Biochemist: How does the starting design sit on its target, a glutathione S-transferase from Pentapetalae?

The target sequence is: MGSFMAAWKDGEEREKAIESAQESFAFLEKLIQGKKYFSGEDGIGYLDLALGWIPLCLDIMEEVGGIKLVDAEKFPSLLEWAHNFAEIPLIKERFPPRDALANYFHKIVGLKRSKK

The 94-residue minibinder starts as: MNIDDEMESEAEEVPRIIDQILLLAVNGSKDKKKKRRVRRKLRRLLRRAKAPGPEAWVIIWAVKLFLELAREVFPTKRQKEILDEYLDDIDKAQ

Predicted structure:
């Protein structure tokens, strides 16, 4: 949630959104430690699916917004989970094309900035 | 409401709608009022996705994909039936 806001906000609002997203990622980092998936070692479950937007969208949002939200030094376990999630064959086969998502988010950021 | 507001709402609302559906489904929810409220949110999103604009449908495709994945992962008939109600709305909107 906060990561979307950081991509299209400026100034103090942008900094608050970045801080909020990083607090959420810090919580998730603690929660995933010692586990392959949030549901455990046997496969993905509800929480992995609910958080699946992270491996799907996060690096695109960082690219589009010109920001760094997930630092490998701070969130190594979360990033490892994101990689493992994206490599599951069922997930990998079904992800939408990255370029289509990137174009969509570039358009959204452009529209929000033009409103100012 | 203009097209800028609709796209902003979709981007911020999509992960929330997915999570609300997943939570109702994983719990096998019997709360008809809550399920109907989330169903209305999904239908509103689907109507906005038909509006002119390149790649807007991509987000709806992603929502459908995550619900289909949940349908494969969640083991019970009740969980799958709840997901099917929302998947049916997506299919009918196309």
């Amino acid at each position: 949630m906060g990561s979307f806001m950081a991509a299209w906000k400026d100034g103090e609002e942008r900094e608050k959104a970045i801080e909020s997203a990083q607090e959420s990622f810090a919580f998730l980092e603690k929660l995933i430690q010692g586990k392959k998936y949030f549901s455990g070692e046997d496969g993905i479950g509800y929480l992995d699916l609910a958080l699946g937007w992270i491996p799907l969208c996060l690096d695109i949002m960082e690219e589009v917004g010109g920001i760094k939200l997930v630092d490998a030094e701070k969130f190594p376990s979360l990033l490892e989970w994101a990689h493992n999630f994206a490599e599951i064959p069922l997930i990998k086969e079904r992800f939408p094309p990255r370029d289509a998502l990137a174009n969509y988010f570039h358009k959204i950021v452009g529209l929000k900035r033009s409103k100012k | 409401m203009n097209i800028d507001d609709e796209m902003e709402s979709e981007a911020e609302e999509v992960p929330r709608i997915i999570d609300q559906i997943l939570l109702l489904a994983v719990n096998g929810s019997k709360d008809k009022k809550k399920k109907r409220r989330v169903r209305r949110k999904l239908r509103r999103l689907l109507r906005r996705a038909k509006a002119p604009g390149p790649e807007a449908w991509v987000i709806i495709w992603a929502v459908k994909l995550f619900l289909e994945l949940a349908r494969e992962v969640f083991p019970t008939k009740r969980q799958k039936e709840i997901l099917d109600e929302y998947l049916d709305d997506i299919d009918k909107a196309q």

Structural biologist: It binds in the model mainly through helices 1 and 3. Helix 1 runs from target Lys112 and Lys115 to Tyr46, while helix 3 lies against target residues including Leu90, Phe95 and Tyr104. Every structure and outcome here is a computed prediction, not a laboratory measurement.

Biochemist: Taking the best design so far as the baseline, what does the replacement p.Met7Leu do in the first round?

Structural biologist: The predicted effect is neutral, so the baseline stands. Binder Met7 in helix 1 touches target Ile108 and Leu111, whereas the shorter leucine finds no lasting partner. Those contacts appear to contribute little.

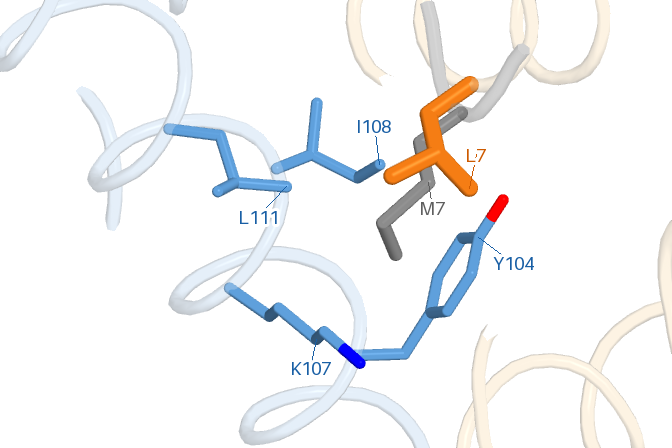
Binder p.Met7Leu near target Ile108 and Leu111, with the old side chain gray, the new one orange and target residues blue. Here and below, any dashes link polar atoms that lie close in one sampled model; only those that persist from model to model count as bonds in the text.

Biochemist: What about p.Val26Met, farther along helix 1?

Structural biologist: It is predicted to bind about equally well and is not kept. Both side chains rest against target Tyr46, and the extra length of methionine reaches no new partner.

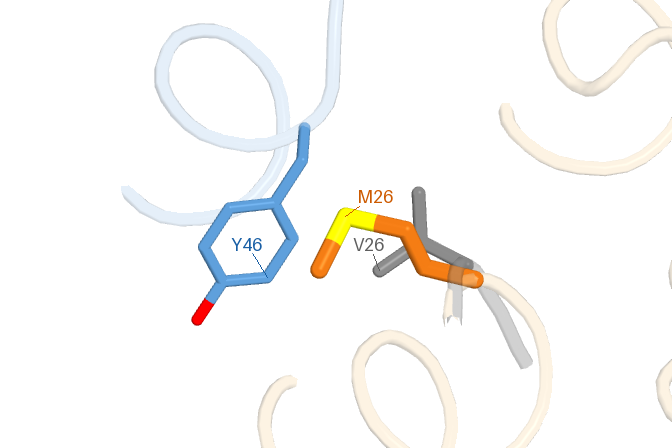
Binder p.Val26Met beside target Tyr46.

Biochemist: How do p.Asp5Ser and p.Phe74Asp fare together?

Structural biologist: They are predicted to weaken binding greatly and are dropped. Binder Asp5 in helix 1 has no stable contact, while Phe74, in the loop after helix 3, meets target Tyr46 and Leu49. The variant cannot be placed reliably. Putting a charge against that hydrophobic patch is a plausible cause, though the replacements are not separated.

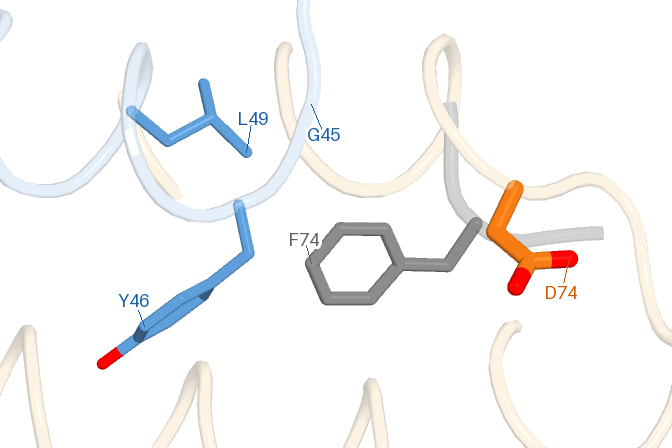
Binder p.Phe74Asp with target Gly45, Tyr46 and Leu49.

Biochemist: And p.Glu8Lys with p.Val73Met?

Structural biologist: That pair is far inferior by the score, so the baseline stays. Binder Glu8 in helix 1 forms a salt bridge with target Lys112, and binder Val73 in helix 3 touches target Ile44. Charge reversal could bring repulsion, or methionine could crowd its site, but the variant has no dependable pose and neither can be singled out.

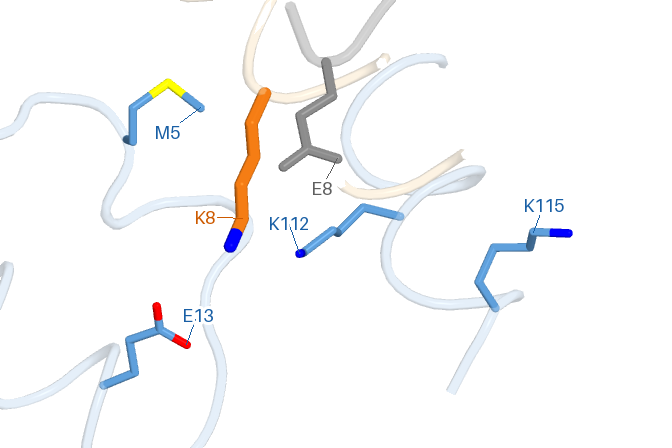
Binder p.Glu8Lys with target Met5, Glu13, Lys112 and Lys115.

Biochemist: What happens with p.Leu69Val in helix 3?

Structural biologist: It is predicted to bind far better and becomes the baseline. Leucine contacts target Leu90 and Ile91; valine keeps both and adds target Leu49. A smaller side chain gaining a partner suggests that it lets the helix settle closer against this hydrophobic surface.

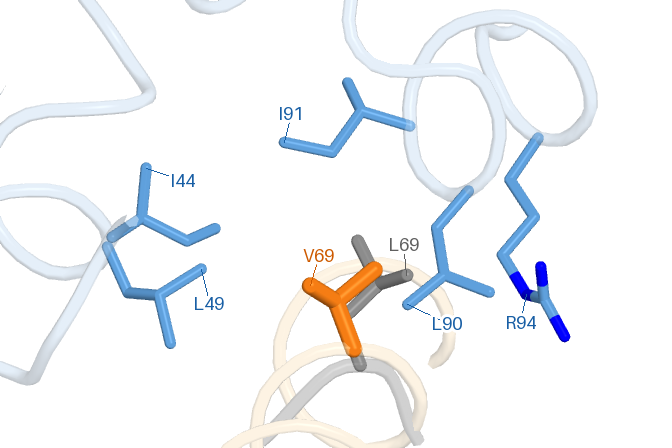
Binder p.Leu69Val among target Leu49, Leu90 and Ile91.

Biochemist: How does the round combining p.Val26Glu and p.Phe66Leu turn out?

Structural biologist: The predicted effect is negative, and neither is retained. Binder Glu26 still meets target Tyr46, but brings a charge to the ring. In helix 3, binder Phe66 covers target Gly52, Leu56 and Phe85, while leucine reaches only Leu56. Binder Trp57 and Val58 also lose target Ala100 and Tyr104, respectively, and binder Trp61 loses its hydrogen bond to the backbone of target Arg94. Either replacement could be responsible.

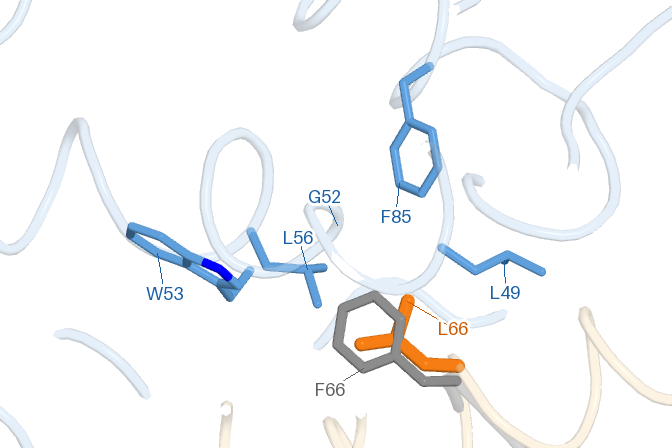
Binder p.Phe66Leu facing target Gly52, Leu56 and Phe85.

Biochemist: What of p.Glu10Ile with p.Ile18Thr, both in helix 1?

Structural biologist: Together they are predicted to strengthen binding, and both join Val69 in the baseline. Binder position 10 only grazes target Tyr104 either way, but binder Thr18 meets target Trp53, where isoleucine has no regular contact. Salt bridges appear from binder Asp4 to target Lys112 and Lys115, and from binder Asp5 to Lys112. Meanwhile, binder Glu55 loses its bridge to target Lys107, and binder Trp61 leaves target Phe95. Helix 1 may seat better, but the credit belongs to the pair.

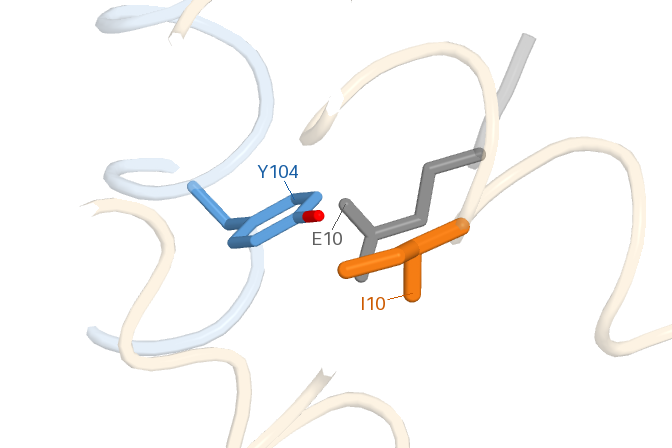
Binder p.Glu10Ile near target Tyr104.

Biochemist: What does p.Ala11Phe do on that same helix?

Structural biologist: It is level with the baseline by the score and is not adopted. Alanine just brushes target Tyr104 and Phe105, whereas phenylalanine reaches target Met1, Phe4, Trp8, Cys57 and Phe105. Binder Glu8 gains target Met5, but binder Thr18 and Ile59 lose target Trp53 and Phe105, respectively. The ring seems to trade existing packing for its own.

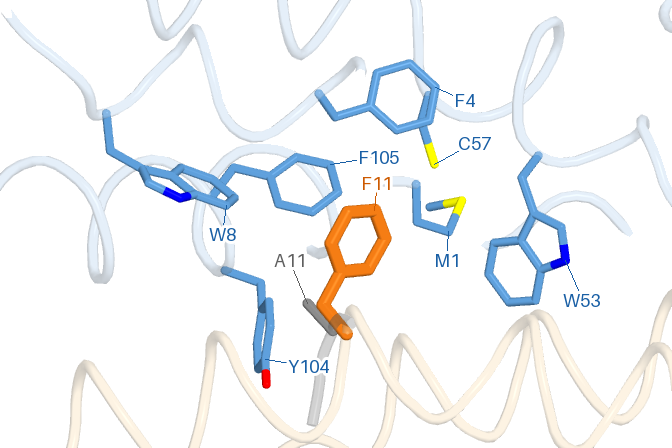
Binder p.Ala11Phe among target Met1, Phe4, Trp8, Cys57 and Phe105.

Biochemist: And if p.Asp4Ala accompanies p.Ala11Phe?

Structural biologist: Predicted binding is essentially unchanged, as is the baseline. In helix 1, binder Ala4 still touches target Leu111 and Lys112 but cannot form the aspartate's salt bridges. Binder Phe11 now meets target Met1, Phe4, Met5, Trp53, Cys57 and Phe105, with the same gain and losses elsewhere. More neighbors need not mean a better interface.

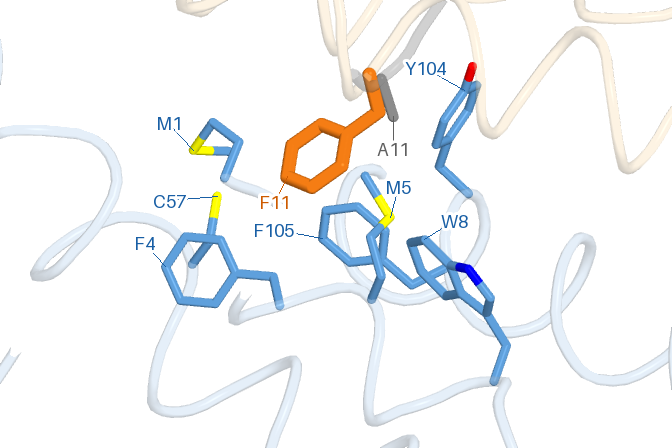
Binder p.Ala11Phe with target Met1, Phe4, Met5, Cys57 and Phe105.

Biochemist: How about p.Ala11Pro with p.Asp19Phe?

Structural biologist: This variant is predicted to bind worse and is set aside. Binder Pro11 touches target Trp8, and binder Phe19 exchanges a hydrogen bond to target Tyr46 for packing against Tyr46 and Ala50. Binder Glu55 regains its bridge, while binder Asp4 loses its bridges and its packing with target Lys112. Proline may distort helix 1, or the hydrogen bond may matter; this round cannot distinguish them.

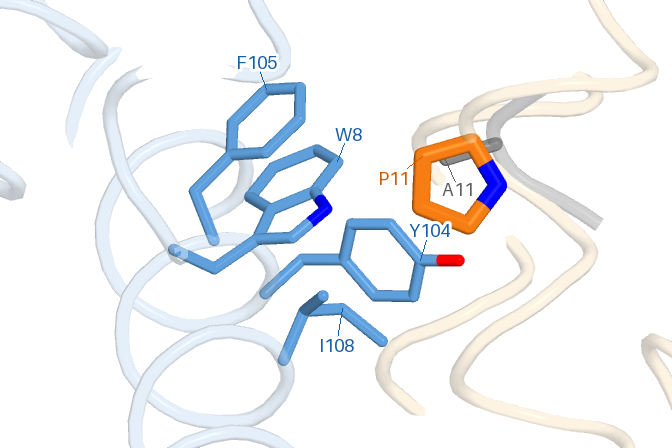
Binder p.Ala11Pro near target Trp8, Tyr104 and Phe105.

Biochemist: What does p.Asp4Ala do alone?

Structural biologist: Its predicted effect is negligible, and Asp4 stays. Alanine keeps only target Leu111, giving up packing and salt bridges with target Lys112 and Lys115. Such bridges may be worth little because water competes for the charges.

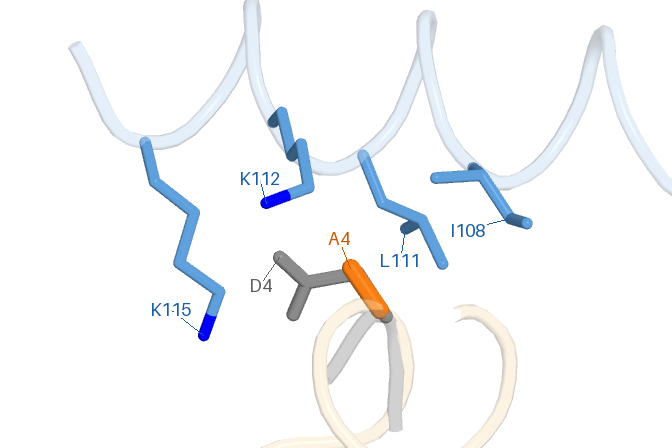
Binder p.Asp4Ala beside target Leu111, Lys112 and Lys115.

Biochemist: And p.Met1Ser, at the binder's amino terminus?

Structural biologist: By the score it is comparable, so the baseline holds. Methionine has no persistent contact, while serine's backbone hydrogen-bonds to target Lys115. A bond from a presumably mobile chain end may add little.

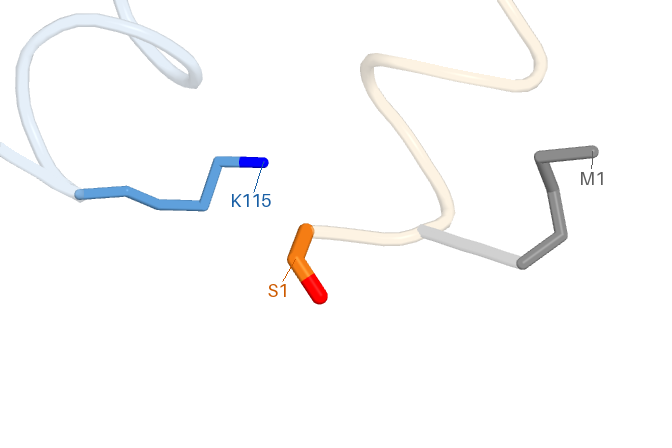
Binder p.Met1Ser near target Lys115, with the old binder superimposed on the new pose.

Biochemist: What comes of p.Leu65Met in helix 3?

Structural biologist: It is predicted to bind much like the baseline and is not carried forward. Both side chains lie against target Arg94 and Phe95, although binder Val58 loses target Pro96. Either hydrophobic residue seems to fit.

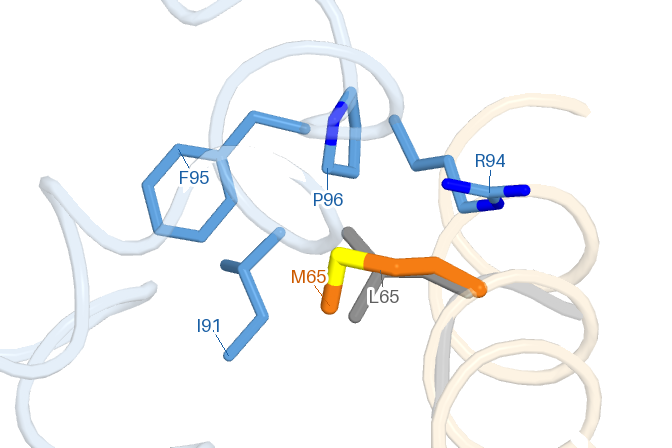
Binder p.Leu65Met against target Arg94 and Phe95.

Biochemist: How does p.Leu23Gln with p.Gly53Ala compare?

Structural biologist: The predicted effect is neutral, and neither is kept. In helix 1, binder Gln23 preserves leucine's packing against target Tyr46 and adds a hydrogen bond to it. In the binder's loop, Ala53 loses glycine's glancing contact with target Lys107. Binder Glu55 gains target Tyr104 and Lys107, and binder Trp57 gains target Pro97, but binder Asp4 parts from target Lys112. These shifts may cancel.

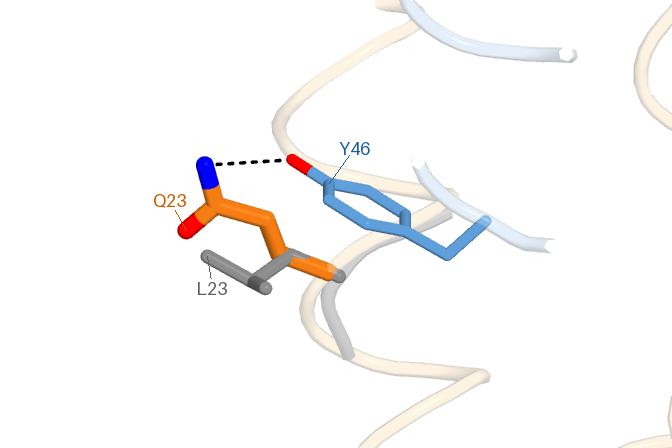
Binder p.Leu23Gln beside target Tyr46.

Biochemist: What about the neighboring replacement, p.Leu22His?

Structural biologist: It is predicted to weaken binding, so Leu22 remains. Histidine touches the same target residues, Tyr46 and Leu49, so its partners alone do not explain the result. Its polar ring probably suits this patch less well. Elsewhere, binder Glu55 regains its bridge, while binder Asp4 loses its bridge to target Lys112, and binder Ala56 and Trp57 lose target Tyr104 and Ala100, respectively.

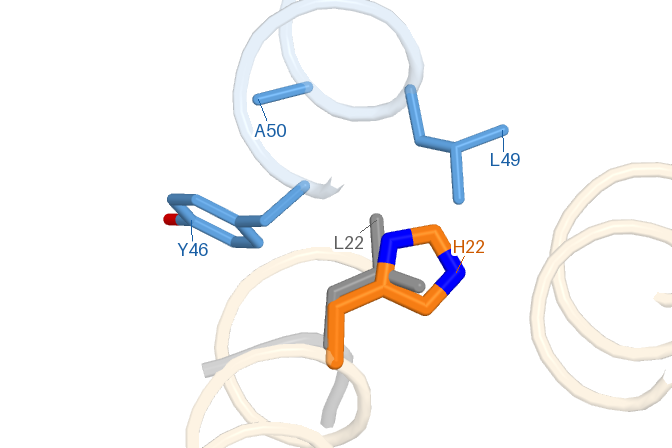
Binder p.Leu22His with target Tyr46, Leu49 and Ala50.

Biochemist: And p.Asn2Leu together with p.Phe66Leu?

Structural biologist: Predicted binding is about the same, leaving the baseline in place. Binder Asn2, in the terminal loop, touches target Lys115, while Leu2 has no firm partner. Binder Leu66 keeps target Trp53 and Leu56 but gives up Gly52 and Phe85. Binder Leu22 gains target Ala50, and binder Val58 loses target Pro96. This tolerance points toward p.Val26Glu as the earlier liability, although the baseline and accompanying replacement differ.

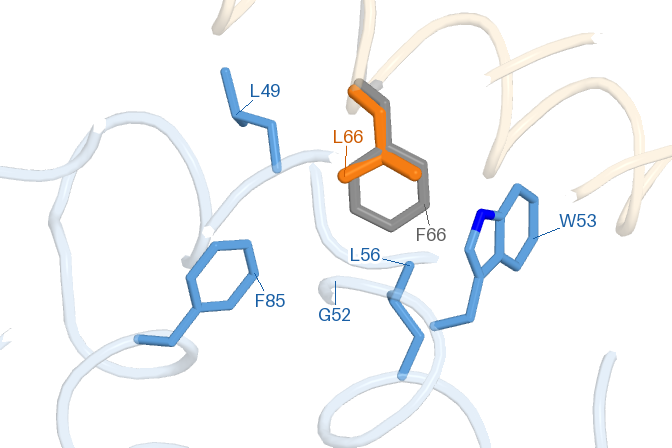
Binder p.Phe66Leu with target Gly52, Trp53, Leu56 and Phe85.

Biochemist: Which design is best overall?

Structural biologist: The one carrying p.Glu10Ile, p.Ile18Thr and p.Leu69Val. It is predicted to bind far better than the start, with a confidently modelled interface.

Its sequence is: MNIDDEMESIAEEVPRITDQILLLAVNGSKDKKKKRRVRRKLRRLLRRAKAPGPEAWVIIWAVKLFLEVAREVFPTKRQKEILDEYLDDIDKAQ

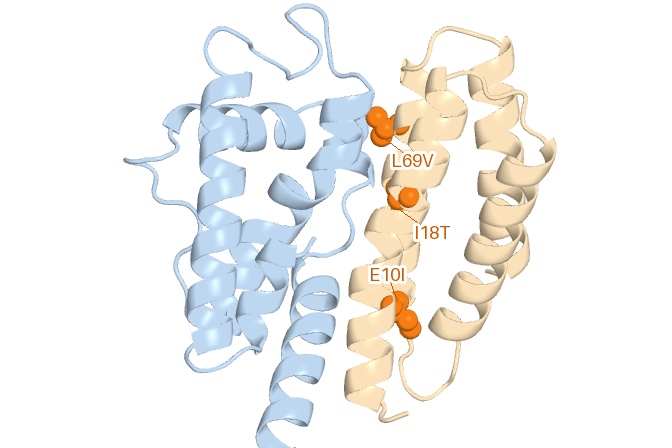
The whole final complex, with the target pale blue, the binder pale orange and side chains that differ from the start as orange spheres.

Biochemist: So what does this target want from a binder?

Structural biologist: The predictions favor well-fitted hydrophobic packing, most clearly a compact valine at binder position 69 against target Leu49, Leu90 and Ile91. They also favor nonpolar side chains around target Tyr46, supplied by binder Leu22, Val26 and Phe74, and the binder pair Ile10 and Thr18, with threonine against target Trp53. Binder Val58, Ile59 and Trp61 cover the target between Arg94 and Phe105, though no replacement tests them.

There is latitude for methionine at binder positions 26 and 65, and apparently for glutamine at 23 and leucine at 66. Aromatic bulk at 11 and salt bridges from 4 bring no clear predicted gain. The predictions disfavor histidine at 22. On the weaker evidence of paired replacements, they also argue against acidic residues at 26 or 74, lysine at 8 with methionine at 73, and proline at 11 with phenylalanine at 19.